An aspartate surrounded by aromatic side chains is the most distinctive residue of this site on the target, a DUF6194 domain-containing protein from Actinomycetota. The binder is a nanobody, numbered sequentially rather than by an antibody scheme. All structures and outcomes here are computed, and no affinity is measured.

Target: MHADEVKRYICDTFAGVSPVQSAGDTFFVYDPHDDLPAERMFPFAALLTSDSHDSASDLARRGSFRLDIGLMEATYRSRFGDATSEVDHTARDVLMPHPVHASRSWACVVDPAGLDGIAPLLAEAHELAARKHANRRAATS

Starting design: DVQLQASGGGSVQAGGSLRLSCVASQNVLTFLFTGWYRQVPGSQRERVALIKQDTITYAGSVEGRFTISRDNAKNSIYLQMNNLKPEDSAVYYCRALDYADYWGQGTQVTVSS

Predicted complex (target, then binder):
Amino acid sequence: MHADEVKRYICDTFAGVSPVQSAGDTFFVYDPHDDLPAERMFPFAALLTSDSHDSASDLARRGSFRLDIGLMEATYRSRFGDATSEVDHTARDVLMPHPVHASRSWACVVDPAGLDGIAPLLAEAHELAARKHANRRAATS
Amino acid sequence: DVQLQASGGGSVQAGGSLRLSCVASQNVLTFLFTGWYRQVPGSQRERVALIKQDTITYAGSVEGRFTISRDNAKNSIYLQMNNLKPEDSAVYYCRALDYADYWGQGTQVTVSS
Repeated sequence: MHADEVKRYICDTFAGVSPVQSAGDTFFVYDPHDDLPAERMFPFAALLTSDSHDSASDLARRGSFRLDIGLMEATYRSRFGDATSEVDHTARDVLMPHPVHASRSWACVVDPAGLDGIAPLLAEAHELAARKHANRRAATS
Repeated sequence: DVQLQASGGGSVQAGGSLRLSCVASQNVLTFLFTGWYRQVPGSQRERVALIKQDTITYAGSVEGRFTISRDNAKNSIYLQMNNLKPEDSAVYYCRALDYADYWGQGTQVTVSS
């Protein structure tokens, strides 16, 4: 798949998604009213085509992209257990613990072949972000 | 995992200067959002200075006296604090927001009259 296809899928499929550019990479934030302050712009997914944020997957040299997904803790444990072993973050089409943010239940996949196994994870990440957004608004009223 | 280590606090006379440093422990080359916050006991933590992508903002009470900067090669952010006042006495915390919200442990700044 191409990175632009994944970007369009995320933006077209899920409500309230705001893509944010950072150093040439795309971060997907749940911001349905386009009014989040910087301090609350937590992404639920990211689409990296460069090594600007980390270099673990060697994306620029390989001409690859990486999809990063913020999982629920239970889903992360179900997929990976409590594994702390070394991971080859250049492996393609393999769901992996995130090379930097795994302790916060982030996973990643380099050059996914399709969205069948990925789409449910994106939907869960989006739903989690929407729930957190609603909870934060309630706490500030 | 990302850990932020804040340092550079201390005691100084009013009108003096301090430079705070915050170093990230992981191979992270940049963050979506970084900044400095401060807290006096019994009060809420307040924003001091932020970098969001390329935009820098300051609290009105520190503008013109404090300068935030970032060195991505060293995974560090800094707060240069000049013309310090007793009202600036607080614990200063660095923060980085990326995939998740990361906070440093804090460094005490004490400004004597």

The aspartate is target Asp68. At the start, Tyr99 in the binder's CDR3 hydrogen-bonds to it, among target Phe27, Ala46, His98, His101 and Trp106. Binder Phe33, Lys52, Arg95 and Leu97 meet a second patch, running from target Ala38 to Phe42. The starting sequence serves as the working design until a variant outranks it.

The N27D variant shows essentially unchanged predicted binding. Asn27, in the binder's CDR1, only grazes target His53, and the aspartate makes no lasting contact. The position seems too peripheral for this charge to matter, and the edit is not kept.

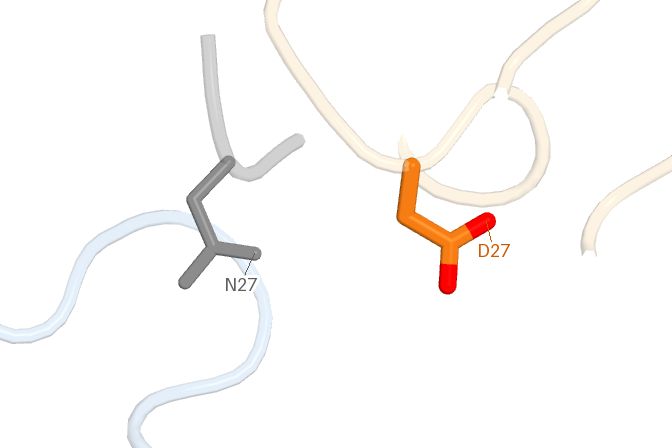
N27D, with the old binder laid onto the new pose and no target residue close enough to draw; close-ups show old side chains in gray, new ones in orange and target residues in blue. Dashes in these pictures mark polar contacts in a single prediction; the text goes by what most predictions agree on, which may be fewer bonds.

Scoring Y99W suggests about the same binding to the target. Tryptophan preserves the tyrosine's contacts, including the hydrogen bond to target Asp68, adds one to His98 and reaches Leu48 and His53. The pocket apparently accepts a larger aromatic donor without rewarding it. Tyr99 stays.

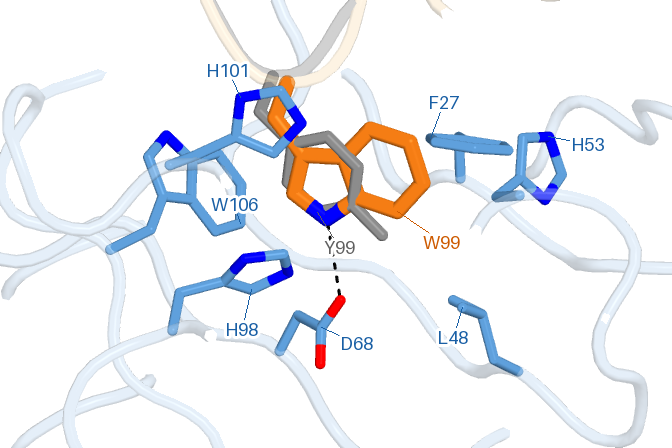
Y99W with target Phe27, Leu48, His53, Asp68, His98, His101 and Trp106.

From what the model says, L97F likely diminishes binding. Leu97 in CDR3 rests against target Met41 and Phe42, and phenylalanine extends this to Ala38 and Glu39. The wider contact does not explain the decline, though a rigid ring may fit less well here. The edit is dropped.

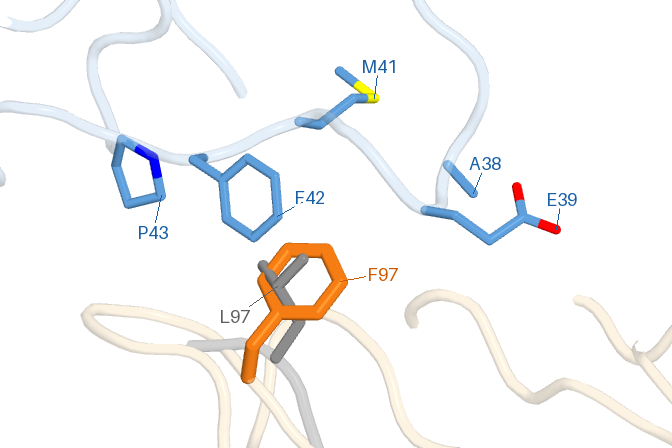
L97F with target Ala38, Glu39, Met41, Phe42 and Pro43.

Next is Y99E, predicted to be a looser binder than the working design. Glutamate hydrogen-bonds to target His98, but loses the bonds to Asp68 and Trp106 and brings its negative charge close to Asp68. Repulsion and the missing ring probably both cost something, and tyrosine is retained.

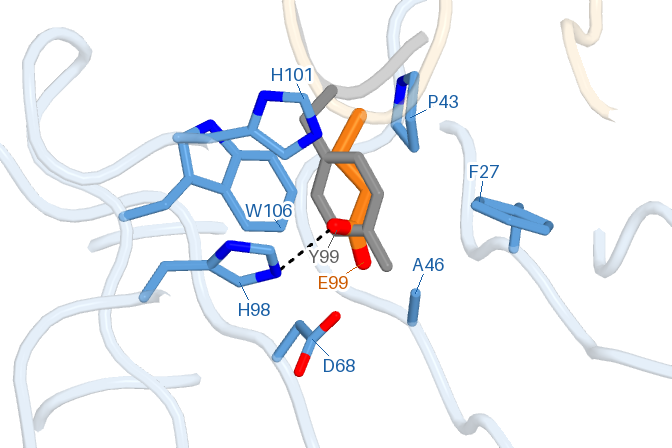
Y99E with target Phe27, Ala46, Asp68, His98, His101 and Trp106.

The variant combining L29D and K52L shows better predicted binding. In CDR1, Leu29 has no stable contact, while aspartate brushes target Ser22 and Ala23. In CDR2, Leu52 covers target Ala38 and Met41 as lysine does, plausibly suiting these nonpolar neighbors because it has no charge. Binder Asp1 gains a salt bridge to target Arg104 and binder Tyr37 a hydrogen bond to Glu39, while three other hydrogen bonds go. Neither edit can be credited alone, and both enter the working design.

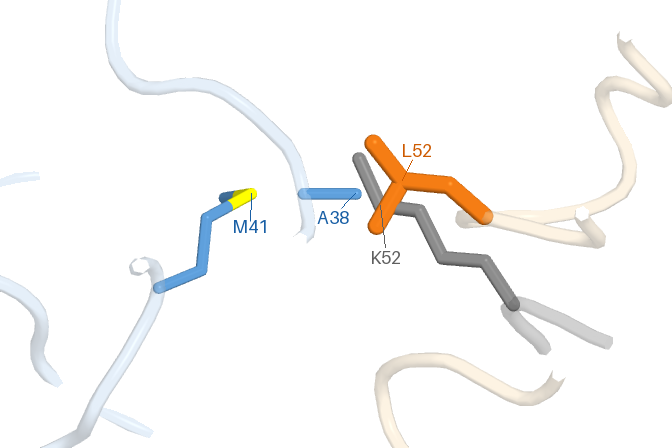
K52L with target Ala38 and Met41.

Scoring T30N suggests much poorer binding. Thr30 in CDR1 lies against target Ser52 and His53, and its backbone hydrogen-bonds to Ser22 and His53. Asparagine keeps the His53 contacts and bonds to the Ser52 backbone, but loses the Ser22 link. Threonine's compact, branched shape may seat this loop better, and it stays.

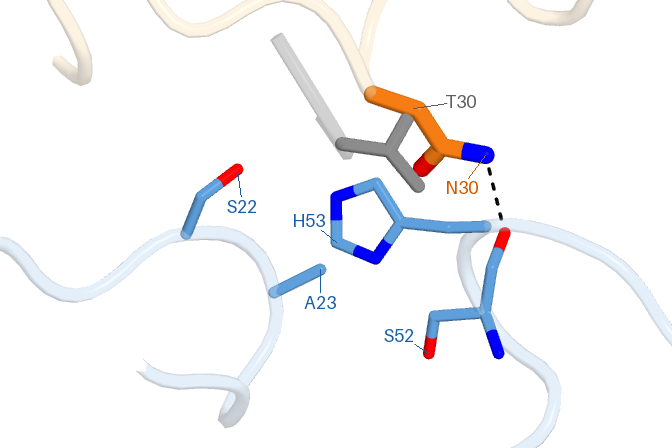
T30N with target Ser22, Ala23, Ser52 and His53.

According to the model, T30D together with A100H likely diminishes binding greatly. No reliable pose emerges, so nothing can be said about what replaces the contacts of binder Thr30, or that of CDR3 Ala100 with target Arg104. The previous variant casts suspicion on position 30, but either edit could be responsible. Both are discarded.

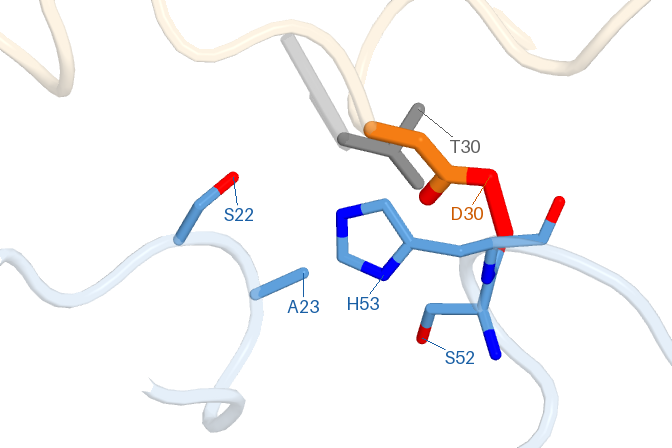
T30D with target Ser22, Ala23, Ser52 and His53.

With R95V, the predicted binder is looser than the working design. Arg95, at the base of CDR3, lies against target Glu39, whereas valine makes no steady contact. A long, positive side chain probably suits this acidic neighbor, so arginine remains.

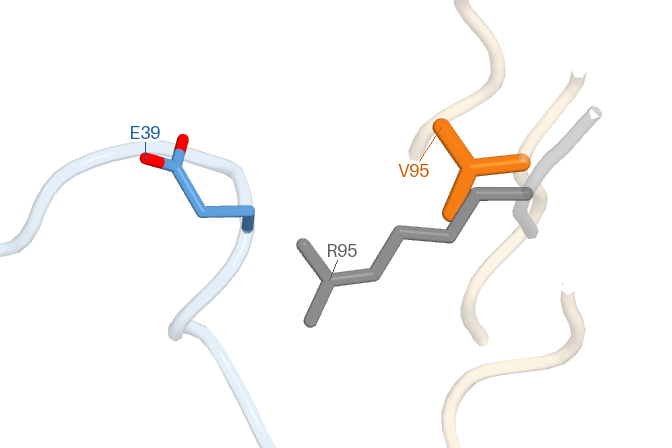
R95V with target Glu39.

The L97R variant shows better predicted binding. Like leucine, arginine lies against target Phe42, but it also hydrogen-bonds to the backbone of Ala38, Glu39 and Met41. Its guanidinium group can donate to several carbonyl oxygens at once, which likely suits the end of this short target helix. L97R is carried forward.

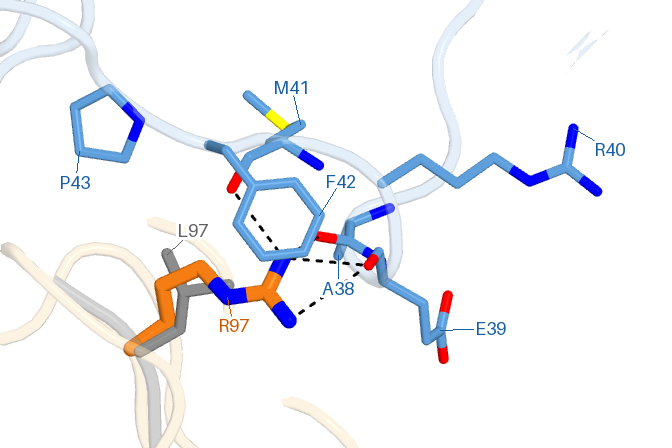
L97R with target Ala38, Glu39, Arg40, Met41, Phe42 and Pro43.

Scoring Q53A suggests better binding to the target. Gln53 in CDR2 presses on target Val20, while alanine only skims Val20 and Gln21. Binder Leu32 gains contact with target Met41, although binder Thr30 and Tyr99 lose some contacts. A smaller side chain may let the loops settle, but the contacts leave this uncertain. Ala53 joins the working design.

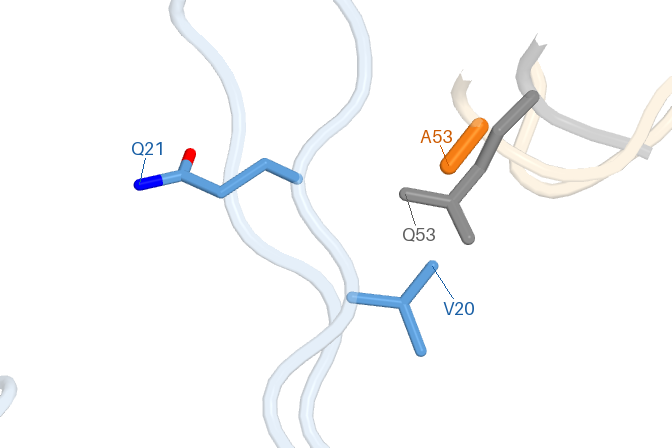
Q53A with target Val20 and Gln21.

From what the model says, F33L likely weakens binding considerably. Both side chains touch target Ala38 from CDR1, but with leucine, the neighboring binder Leu32 loses target Met41 and Pro43. The ring may help hold Leu32 in place. Phe33 is kept.

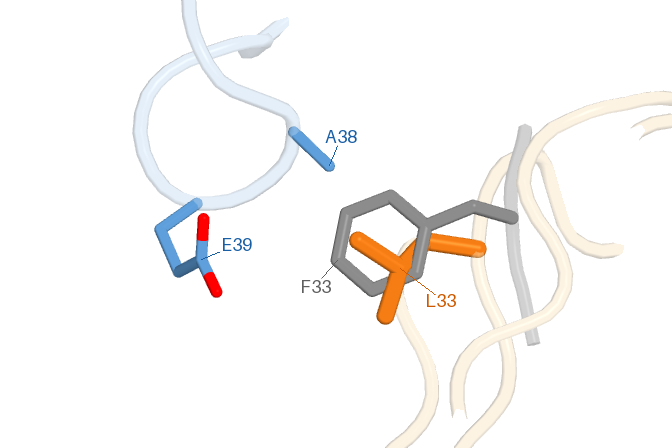
F33L with target Ala38 and Glu39.

The pair L50Q and Y99W yields a much looser predicted binder than the working design. Leu50 in CDR2 barely reaches target Ala38, and glutamine grazes both Ala38 and Glu39. Trp99 keeps the bond to target Asp68 and adds Phe27 and Leu48, while binder Tyr37 loses its hold on Glu39. Since Y99W is neutral in the starting design, L50Q is the likelier cause. Neither is adopted.

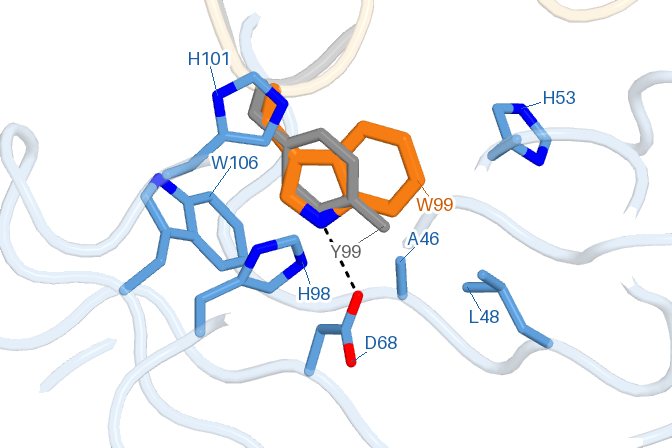
Y99W with target Ala46, Leu48, His53, Asp68, His98, His101 and Trp106.

The variant with L50Q alone shows far poorer predicted binding, so this edit is sufficient for a large loss. Its own contacts are again faint, but binder Leu32 loses target Met41 and Pro43, and binder Arg47 loses a salt bridge to Glu39. Leu50 probably supports the surrounding binding surface in a way that a polar amide cannot, and it stays.

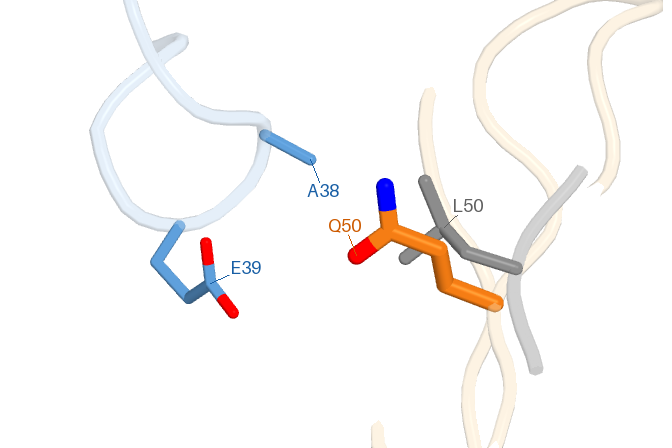
L50Q with target Ala38 and Glu39.

Scoring A53T with R97F suggests much poorer binding. Thr53 skims target Val20 and Gln21 just as alanine does. Phe97 lies against target Glu39, Met41 and Phe42 but cannot make arginine's hydrogen bonds to their stretch of backbone, and CDR1 loses its bonds to target Ser22. Position 97 is the likelier culprit, though the edits are not separated. Both are dropped.

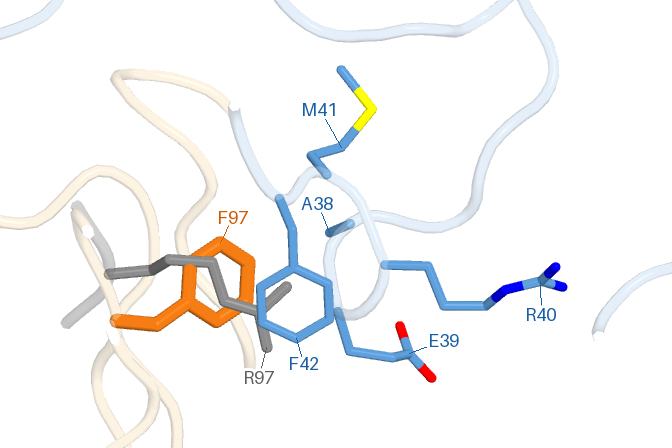
R97F with target Ala38, Glu39, Arg40, Met41 and Phe42.

In the model, D29F plus R95N likely diminishes binding sharply. The backbone of binder Asp29 now bonds to target Ser22, and Arg95 just reaches Glu39, whereas neither replacement holds a contact. Binder Asp1 also loses its salt bridge to target Arg104, and Thr30 its packing against Ser52 and His53. The loss cannot be divided between the edits, and neither is kept.

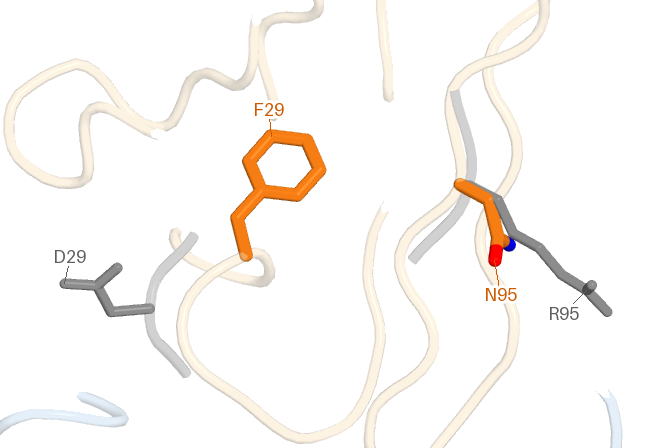
D29F and R95N, with the old binder laid onto the new pose and no target residue close enough to draw.

R97H gives a much looser predicted binder than the working design. Histidine touches target Glu39 and Phe42 and keeps the hydrogen bond to the Met41 backbone, but those to Ala38 and Glu39 disappear. It seems to lack the reach and multiple donors of arginine, which stays.

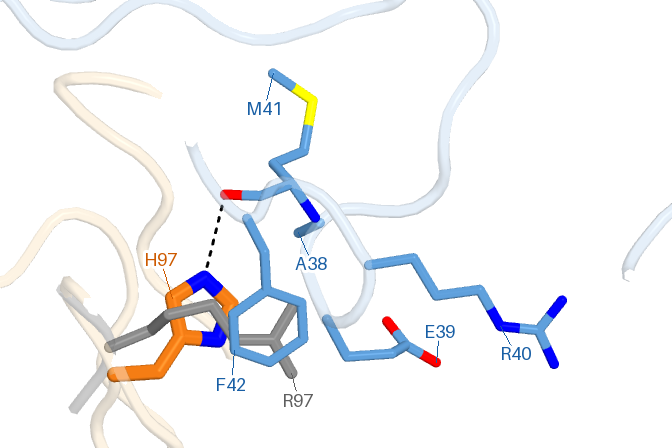
R97H with target Ala38, Glu39, Arg40, Met41 and Phe42.

The variant carrying F33Y and Y102F shows poorer predicted binding. One hydroxyl is added and another removed, yet binder position 33 still meets target Ala38, and position 102 in CDR3 still grazes His101 and Arg104. The contacts do not account for the decline or assign it to either edit. Both are set aside.

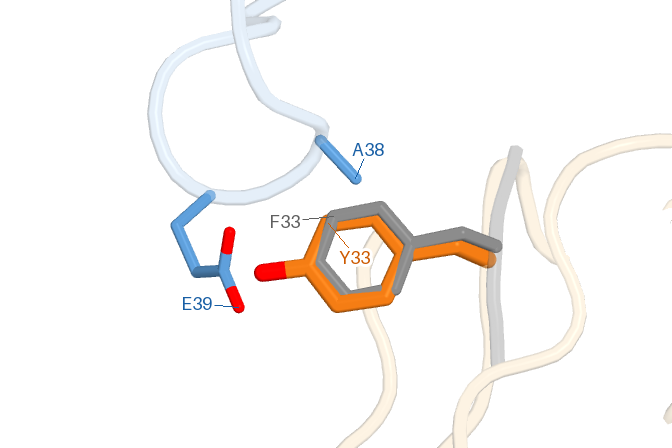
F33Y with target Ala38 and Glu39.

Scoring T30V with L32K suggests much poorer binding, and the pose shifts. Val30 loses target Ser52 and barely meets His53. Leu32 in CDR1 nestles among target Val20, Phe27, Met41 and Pro43, while lysine holds none of them. A charge probably suits that nonpolar patch badly, although the loss of threonine's hydroxyl may contribute. Neither edit is kept.

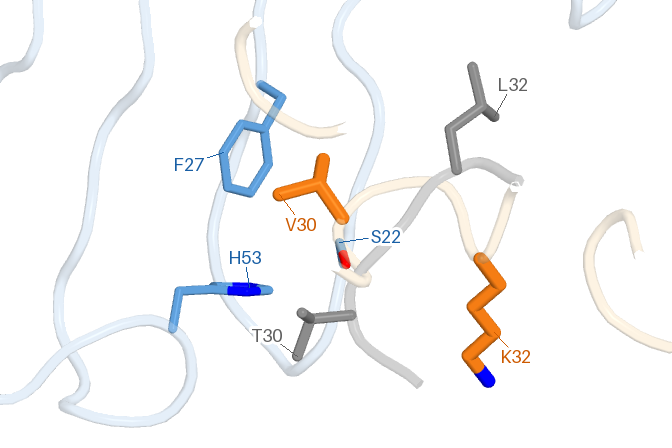
T30V and L32K, with the old binder laid onto the new pose, beside target Ser22, Phe27 and His53.

The best design overall carries L29D, K52L, Q53A and L97R. It is predicted to bind far better than the start, and its modelled interface is confident.

Final design: DVQLQASGGGSVQAGGSLRLSCVASQNVDTFLFTGWYRQVPGSQRERVALILADTITYAGSVEGRFTISRDNAKNSIYLQMNNLKPEDSAVYYCRARDYADYWGQGTQVTVSS

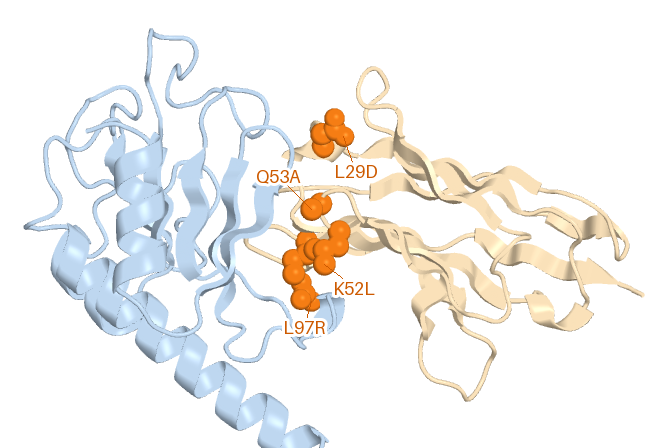
The final complex, with the target in pale blue, the binder in pale orange and the side chains that differ from the start as orange spheres.

For this target, the predictions favor an aromatic hydrogen-bond donor at binder position 99, facing target Asp68, with tyrosine and tryptophan about equal in the starting design. They favor arginine at 97 to engage the backbone of target Ala38, Glu39 and Met41. In CDR1, they favor threonine at 30 beside target Ser52 and His53, phenylalanine at 33, and probably leucine at 32 on the nonpolar patch. In CDR2, they favor leucine at 50, despite its faint contact, and a small alanine at 53. Asp29 and Leu52 are supported as a pair. Binder Tyr37, Arg47 and Arg95 place donors and positive charge near target Glu39, while Asp1 pairs with target Arg104 and Asp98 hydrogen-bonds to target His53.

The predictions disfavor a negative charge next to target Asp68, phenylalanine or histidine at binder position 97, glutamine at 50, leucine at 33, valine at 95, and every tested variant that replaces Thr30. Extra contact from a larger ring brings no predicted gain at either 97 or 99.